# A Nanobody Against the Helical Face of a DUF2769 Protein

A methionine lay at the heart of the binding site, its flexible side chain touched by several residues of the nanobody's third complementarity-determining region (CDR3). It belonged to the target, a DUF2769 domain-containing protein from Pseudomonadota, whose helices offered a largely nonpolar surface with a few charged side chains. All structures and binding effects described here were computed, and none should be taken as an experimental result.

Target sequence: MSEVARTKENLEHCRCMDCPSYTLGCKVKNMPGNVYKLMGDLNDVEHFEALYCAFEKSRCIEEDRGCLCEQCPVHAQYHLNREDYCLKTGGLTEPEAAEAYQNHIEQERLRH

Starting nanobody: QVQLQESGGGLVQAGGSLRLSCAASGSLSSNYIMGWYRQAPGKEREFVAAIDTYGDTEYADSVKGRFTISRDNAKNTVYLQMNSLKPEDTAVYYCAVWLLGGIIRSYWGQGTQVTVSS

Here is the predicted structure of the unmutated complex.
């Protein structure tokens, strides 16, 4: 579990949507799912395409075009010391991130 | 709250052109995305084109080179110029606005029908 709480308040202050790495292509792909998930309790959400320091890494953002984590109020509030959460493990530990990725791959395989 | 008014849909022969308009009114943030999605009968709604507040654009592969999205900043209006129309472009076209800057909020128009006859 990430140290960053999965709250709408933290999402409100999150800088991920302003980040150069979060391209318009990823935004238009991710927005419908993000909006749907916001209708419920974010603590029940396994994957979310923002506030990556509280969730797992992105499934769309693949290229580092710059990072705003050091300028993010959430990053400062939780005294975080890592960057590029969207590209690396997100807020998960390495074992948690590996498990989350395997579950994603299994879901993709079951669609065939 | 944001209200969207679409216009410009209709019936057109294949190879023809149409221009869709979407005027946004209400409380827009300084950072938003406006765009178009479409839905054909029996199919899921799919992305068509979008433009952000910085003027960057994105298109679905199926429309690249034929459709152009543009924006009139003074009127908070976006346009979708649709050229070289094909029967498979037949759908209800929806304007959408995504307000950014924290919690993501979305607003949708009522849709406008585009029918392309062969």
């Amino acid at each position: 579990m990430s140290e960053v709480a999965r709250t709408k308040e933290n999402l409100e202050h999150c800088r991920c949507m302003d980040c150069p790495s979060y391209t318009l292509g990823c935004k238009v792909k991710n927005m419908p799912g993000n909006v749907y998930k916001l209708m419920g309790d974010l603590n029940d959400v396994e994957h979310f395409e923002a506030l990556y320091c509280a969730f797992e890494k992105s499934r769309c953002i693949e290229e580092d075009r710059g990072c705003l984590c050091e300028q993010c109020p959430v990053h400062a509030q939780y005294h975080l010391n890592r960057e590029d959460y969207c590209l690396k493990t997100g807020g998960l530990t390495e074992p948690e991130a590996a498990e989350a990725y395997q579950n994603h791959i299994e879901q993709e395989r079951l669609r065939h | 709250q944001v209200q969207l008014q679409e216009s410009g849909g209709g019936l057109v022969q294949a190879g023809g052109s149409l221009r869709l308009s979407c005027a946004a009114s209400g409380s827009l943030s300084s950072n938003y995305i406006m765009g178009w999605y479409r839905q054909a009968p029996g199919k899921e709604r799919e992305f068509v084109a979008a433009i952000d507040t910085y003027g960057d654009t994105e298109y679905a592969d199926s429309v690249k080179g034929r459709f152009t999205i543009s924006r009139d900043n003074a009127k908070n209006t976006v346009y979708l110029q649709m050229n070289s129309l094909k029967p498979e472009d037949t759908a209800v076209y929806y304007c959408a606005v995504w307000l950014l800057g924290g919690i993501i909020r979305s607003y949708w128009g009522q849709g406008t029908q585009v029918t392309v006859s062969s």

Residues were numbered sequentially along each chain, without an antibody numbering scheme. In the starting model, Trp98, Leu100 and Ile104 of the binder surrounded that methionine, target Met31, while binder Ile103 reached target Lys8 and Glu12. Binder Ile33, Phe47 and Glu58 covered the target stretch from Leu24 to Val28, and binder Asn31 formed a hydrogen bond with target Asp18.

Each mutant was built from and compared with the baseline, the best design up to that point. A mutation was carried forward only if it improved on that baseline.

## CDR2 beside target Leu24

Binder alanine 50, a CDR2 residue that only grazed target Leu24 and Val28, was changed to glutamate. The mutant was predicted to bind far more weakly. No reliable pose emerged, so the new contacts could not be read. A plausible cause was the placement of a carboxylate beside nonpolar side chains, where it would have shed water without gaining a polar partner.

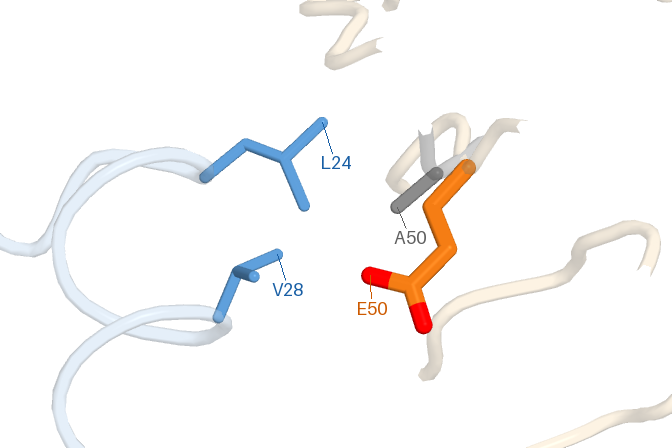
Binder alanine 50 to glutamate, with the old side chain in gray, the new one in orange, and target Leu24 and Val28 in blue. Only one of the repeated predictions is pictured each time, with dashes for its possible hydrogen bonds; the discussion ignores those that don't recur across predictions.

Further along CDR2, threonine 57 lay just within reach of target Leu24 and was mutated to lysine. Predicted binding was essentially unchanged. The lysine made the same marginal contact, which suggested that there was enough solvent around this position to accommodate a long, charged side chain.

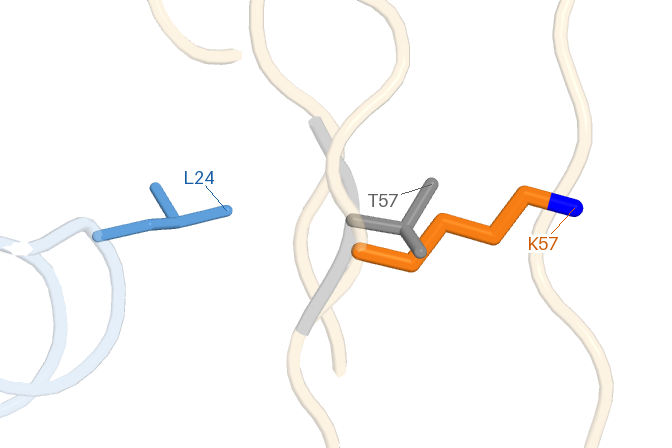
Binder threonine 57 to lysine, beside target Leu24.

## CDR3 around target Met31

Binder tryptophan 98 rested its indole on target Met31, Pro32 and Val35. When it was changed to methionine, the mutant performed about as well as the baseline in silico. The pose shifted, and the new side chain kept only the contact with Met31. Binder Tyr37 and Trp108 closed in on that residue, while other contacts, including the hydrogen bond from binder Asn31 to target Asp18, disappeared. Gains and losses apparently balanced.

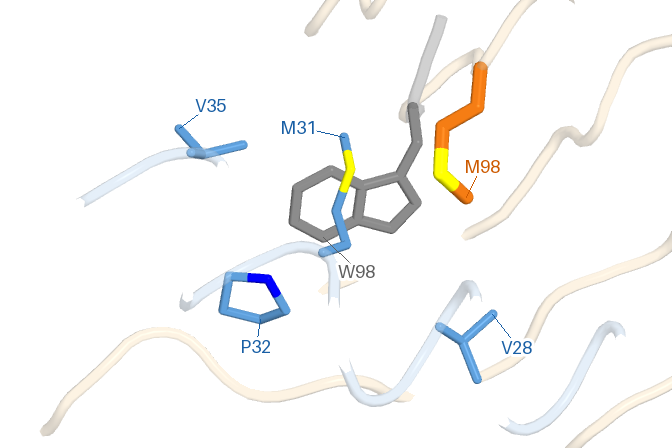
Binder tryptophan 98 to methionine, with target Val28, Met31, Pro32 and Val35.

The mutation of glycine 101 to tyrosine added a ring where CDR3 had brushed target Glu12. It was computed to be neutral. The tyrosine only skimmed target Glu12 and Asp18, and binder Ile103 left target Lys8. The ring probably buried too little surface to matter.

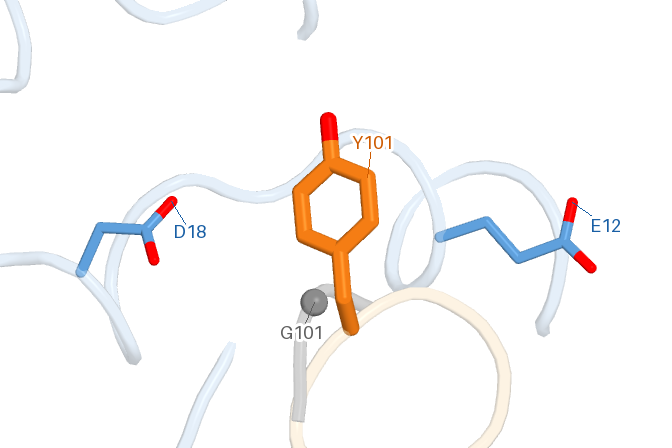
Binder glycine 101 to tyrosine, near target Glu12 and Asp18.

The neighboring glycine 102, in faint contact with target Leu11 and Glu12, was changed to phenylalanine. By the score, mutant and baseline were about equal. Phe102 lay against target His13, Arg15 and Pro73 and made a backbone-to-backbone hydrogen bond with His13. However, binder Ile103 lost target Lys8 and binder Ile104 lost target Met31, so the loop seemed to have traded one set of contacts for another.

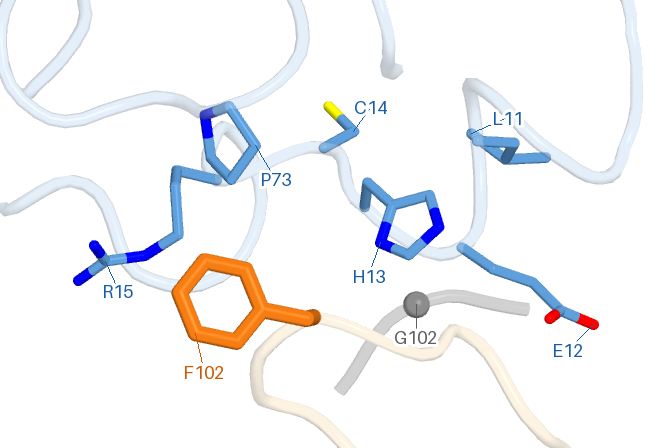
Binder glycine 102 to phenylalanine, with target Leu11, Glu12, His13, Cys14, Arg15 and Pro73.

Near the end of CDR3, serine 106 lightly touched target Val35 and was mutated to tyrosine. The models predicted no appreciable change in binding. The ring spread over target Met31, Val35 and Leu38, and binder Tyr37 and Trp108 also reached Met31. Meanwhile binder Trp98 came away from target Pro32 and Val35, and binder Ile103 from target Lys8, which may have canceled the benefit.

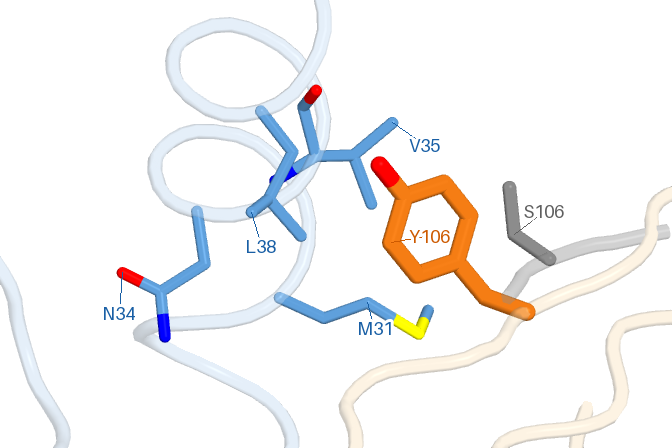
Binder serine 106 to tyrosine, with target Met31, Asn34, Val35 and Leu38.

Changing binder tryptophan 98 to glutamine put a polar amide in place of the ring that covered target Met31, Pro32 and Val35. This mutant ran level with the baseline in silico. Like methionine, glutamine retained only Met31, with binder Tyr37 and Trp108 joining it there. Target Asp18 exchanged its hydrogen bond with binder Asn31 for one with the backbone of binder Gly101. Neighboring residues again appeared to compensate for the missing indole.

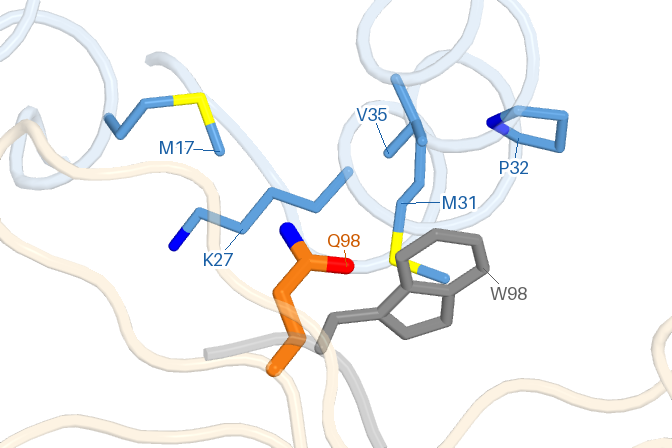
Binder tryptophan 98 to glutamine, with target Met17, Lys27, Met31, Pro32 and Val35.

## The CDR2 rim

Binder threonine 57, at the fringe of target Leu24, was changed to methionine. The mutation was computed to be neither favorable nor unfavorable. Methionine engaged the leucine no more than threonine or lysine had, suggesting that position 57 was too peripheral for its chemistry to count for much.

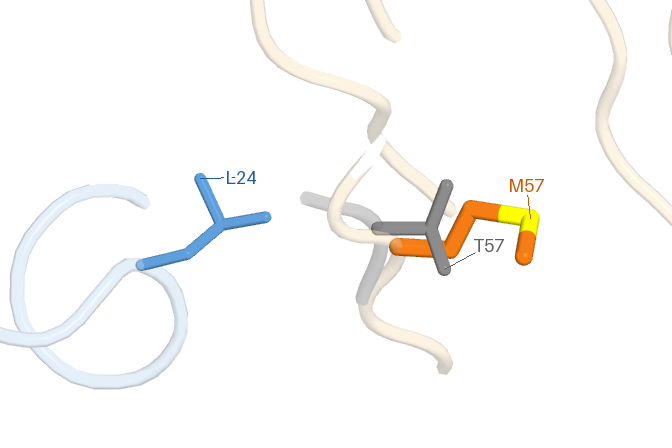
Binder threonine 57 to methionine, beside target Leu24.

Binder aspartate 56 also made only glancing contact with target Leu24. Its mutation to asparagine removed a negative charge while nearly preserving the shape. The mutant was predicted to bind more tightly and replaced the starting design as the baseline. Asn56 itself still only grazed Leu24. Elsewhere, binder Asn31 gained a hydrogen bond to the backbone of target Met17, binder Ile104 reached target Leu11, and binder Ile103 left target Lys8. A neutral amide may have been easier to hold near a nonpolar patch, but the local contacts did not explain the gain.

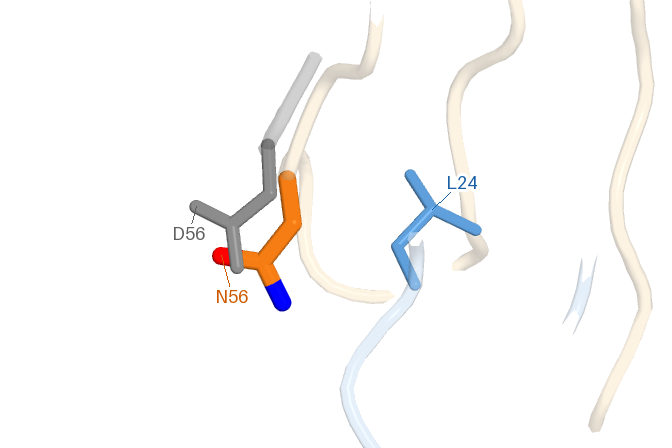
Binder aspartate 56 to asparagine, beside target Leu24.

## CDR3 from target Glu12 to Val35

In the new baseline, binder serine 106 sat against target Val35. It was changed to threonine, an addition of a single methyl group. The mutant underperformed in silico. Threonine kept the Val35 contact, but binder Trp98 lost target Pro32, and binder Asn31 lost its hydrogen bonds to target Met17 and Asp18. A new bond from binder Tyr37 to the backbone of target Val28 evidently did not make up the difference. Branching close to the backbone may have disturbed the seating of the loop.

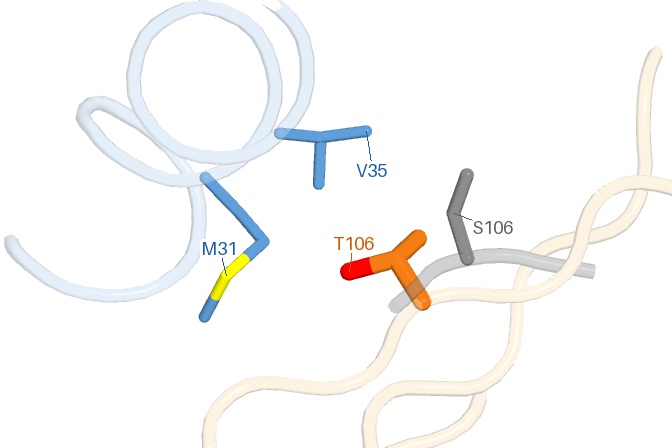
Binder serine 106 to threonine, with target Met31 and Val35.

Binder leucine 100, nestled among target Met17, Lys27 and Met31, was mutated to tryptophan. The mutation was computed to be favorable and joined Asn56 in the baseline. The indole lay against Met17 and Lys27 and formed a hydrogen bond with target Asp18, although it no longer engaged Met31. Binder Asn31 gave up its hydrogen bonds, and binder Ile103 loosened from target Glu12. Tryptophan probably suited this mixed site because it combined a broad nonpolar face, for the methionine and the lysine's hydrocarbon stem, with a ring NH for the carboxylate.

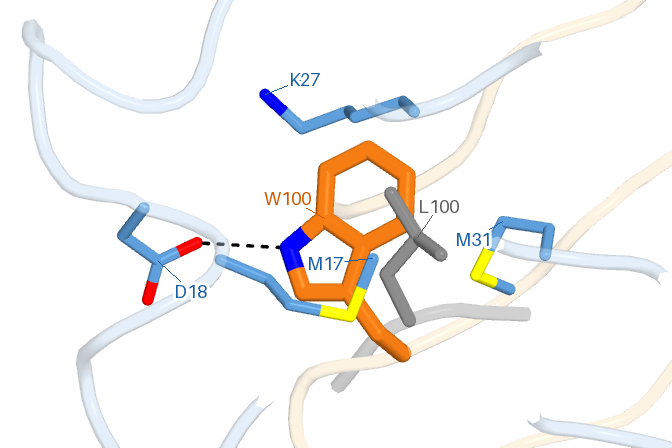
Binder leucine 100 to tryptophan, with target Met17, Asp18, Lys27 and Met31.

Binder serine 106, now only skimming target Val35, was changed to lysine. The result was inferior by the score. Lysine found no stable partner on the target, and binder Trp98 lost its contact with target Pro32. That contact had also vanished in the neutral tyrosine 106 mutant, so the likely difference was that lysine offered nothing in return.

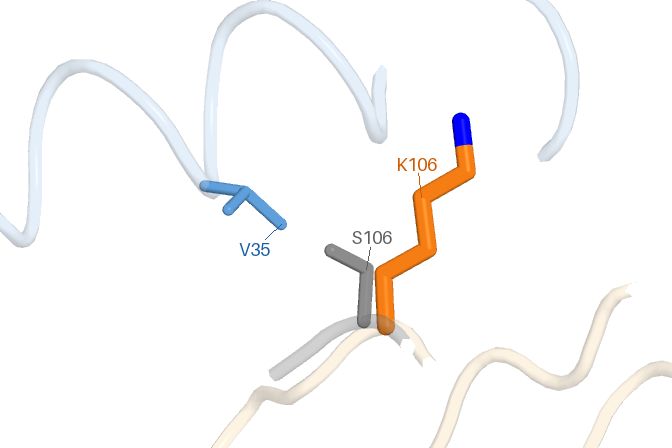
Binder serine 106 to lysine, near target Val35.

The mutation of binder tryptophan 98 to tyrosine reduced the size of the aromatic group lying over target Met31, Pro32 and Val35. This mutant outperformed the baseline in silico, and Tyr98 was carried forward with Asn56 and Trp100. Tyrosine preserved the same contacts, and binder Asp52 settled against target Leu24. The smaller ring may have covered the patch while letting CDR2 approach more closely.

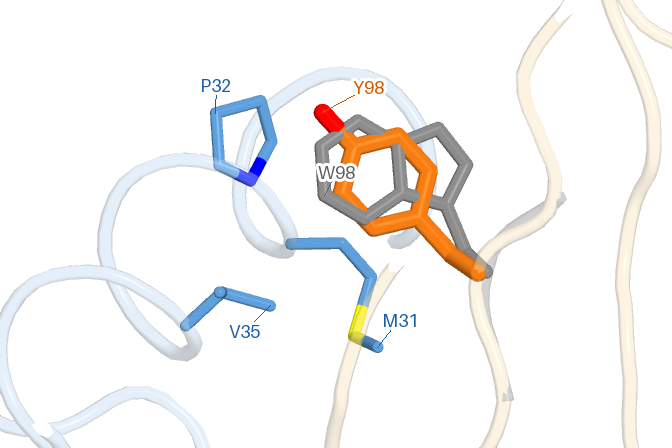
Binder tryptophan 98 to tyrosine, with target Met31, Pro32 and Val35.

Binder serine 106, still at the edge of target Val35, was next mutated to aspartate. Predicted binding stayed about where it had been. Aspartate kept the same slight contact, and nothing else was gained or lost. A short polar side chain seemed acceptable here even when charged, perhaps because it remained in water and left the loop undisturbed.

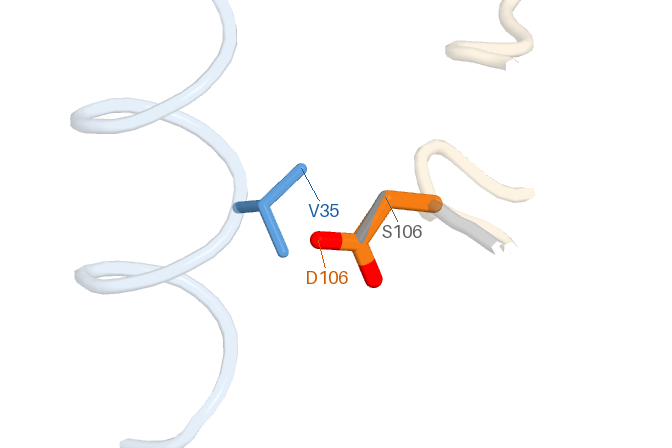
Binder serine 106 to aspartate, near target Val35.

Changing binder isoleucine 103 to glycine removed a side chain that by now scarcely reached target Glu12. The mutation made little difference by the score. Glycine stayed in marginal contact with Glu12, while binder Ile104 picked up target Met17, Asn34 and Phe48. Either the deleted side chain had contributed little, or a more flexible loop allowed its neighbor to compensate.

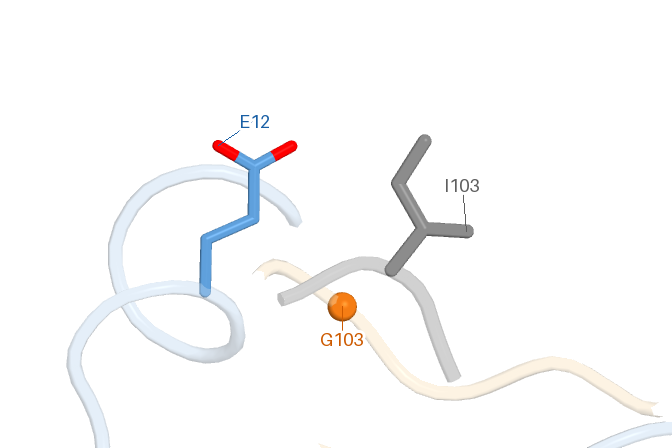
Binder isoleucine 103 to glycine, near target Glu12.

## CDR2 along target Leu24 to Val28

Binder glutamate 58, which lay against target Leu24 and Gly25, was changed to histidine. The mutant roughly matched the baseline in silico. Histidine retained both contacts and extended to target Val28. Apparently the negative charge was not required, and the extra contact added little.

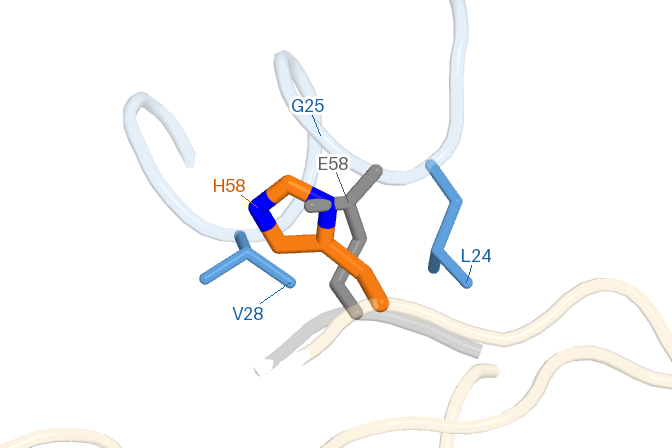
Binder glutamate 58 to histidine, with target Leu24, Gly25 and Val28.

Binder alanine 50, whose methyl group just reached target Leu24 and Val28, was mutated to tyrosine. The computed effect was negligible. Both the new ring and binder Ile33 pressed on Val28, while binder Asp52 withdrew from Leu24. Since a large, uncharged residue was tolerated, the earlier glutamate had probably been penalized for its charge more than its size, although the two mutants came from different baselines.

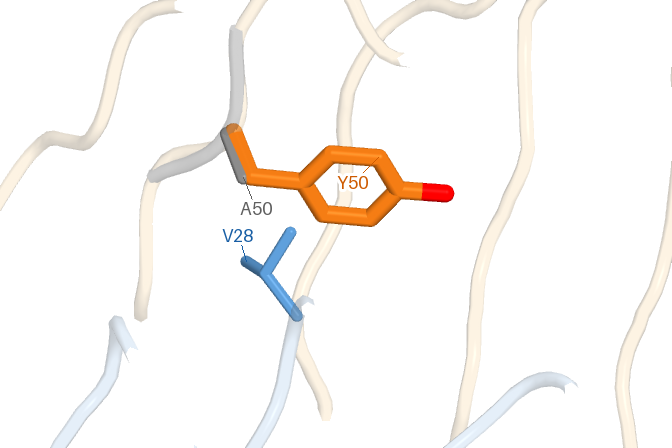
Binder alanine 50 to tyrosine, beside target Val28.

## The aromatic residues of CDR3

The mutation of binder tyrosine 98 to phenylalanine removed the hydroxyl from the ring covering target Met31, Pro32 and Val35. The mutant was predicted to bind about as tightly as the baseline. Phenylalanine held Met31 and Pro32, and binder Ser106 took over Val35. Binder Tyr37 and Ile103 gained contacts with target Val28 and Glu12, respectively, as binder Asp52 lost target Leu24. The hydroxyl therefore seemed dispensable, consistent with ring size having been tyrosine's advantage over tryptophan.

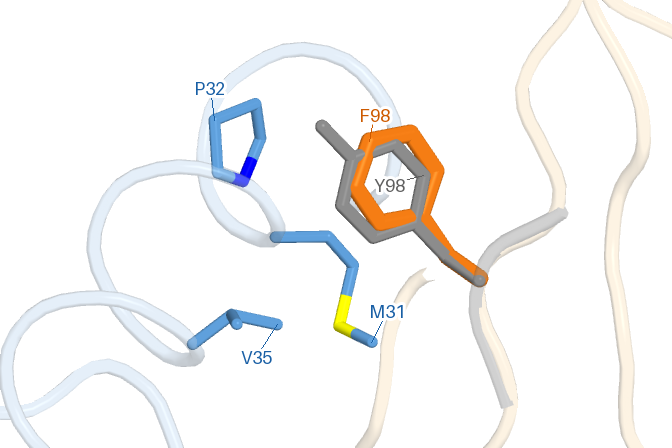
Binder tyrosine 98 to phenylalanine, with target Met31, Pro32 and Val35.

Binder tryptophan 100, which lay on target Met17 and Lys27 and hydrogen-bonded to target Asp18, was changed to aspartate. The mutation was computed to be strongly unfavorable. Aspartate made no lasting contact, and the pose shifted. Binder Tyr98 lost target Pro32 and Val35, and binder Asp52 lost target Leu24, while new contacts through binder Tyr37 and Ile103 failed to compensate. The short carboxylate probably both removed nonpolar surface and repelled Asp18, with effects that spread across the interface.

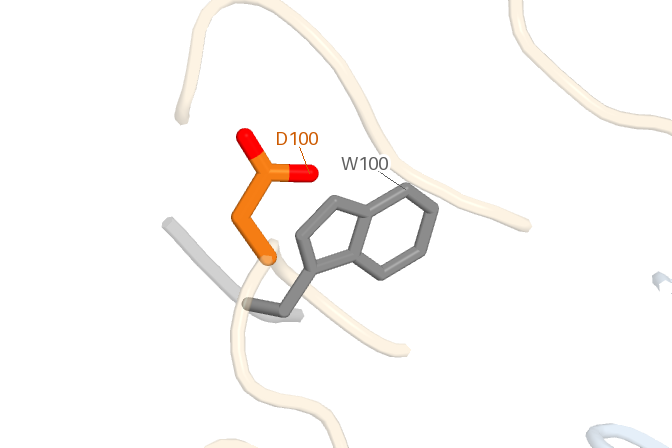
Binder tryptophan 100 to aspartate, with the old binder laid onto the new pose and no target residue close enough to be drawn.

## The interface as a whole

The best design combined aspartate 56 to asparagine, leucine 100 to tryptophan and tryptophan 98 to tyrosine. It was far superior to the starting nanobody by the score, although its interface was predicted with only moderate confidence.

Final nanobody: QVQLQESGGGLVQAGGSLRLSCAASGSLSSNYIMGWYRQAPGKEREFVAAIDTYGNTEYADSVKGRFTISRDNAKNTVYLQMNSLKPEDTAVYYCAVYLWGGIIRSYWGQGTQVTVSS

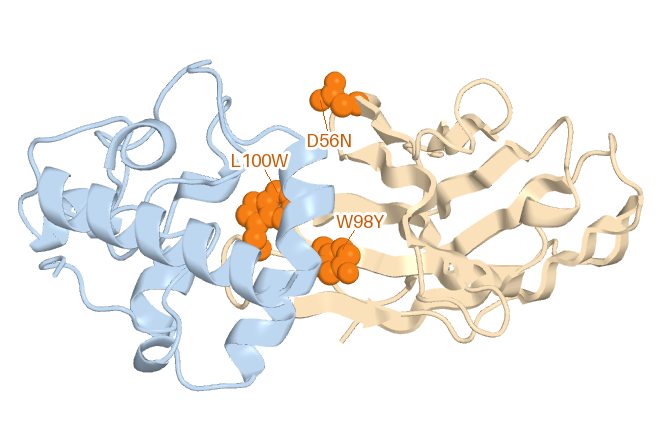
The final complex, with the target in pale blue, the binder in pale orange, and the mutated side chains Asn56, Tyr98 and Trp100 as orange spheres.

The predictions favored a binder anchored by two aromatic residues in CDR3. At position 100 they preferred tryptophan, which covered target Met17 and Lys27 while donating a hydrogen bond to Asp18. At position 98 they preferred a single ring, tyrosine or phenylalanine, over target Met31 and Pro32. Binder Ile104 extended the nonpolar contact to target Leu11 and Leu38, and binder Ile33, Phe47, Asp52 and Glu58 lined the target stretch from Leu24 to Val28. Of these supporting positions, only 58 was varied, and it accepted histidine. At the rim, neutral asparagine was favored over aspartate at binder position 56.

The models most strongly disfavored acidic residues at binder positions 50 and 100. They also disfavored threonine and lysine at position 106, where serine was sufficient. Larger side chains at binder positions 57, 101 and 102 brought no predicted benefit, and added contacts were generally worth little when they displaced existing ones.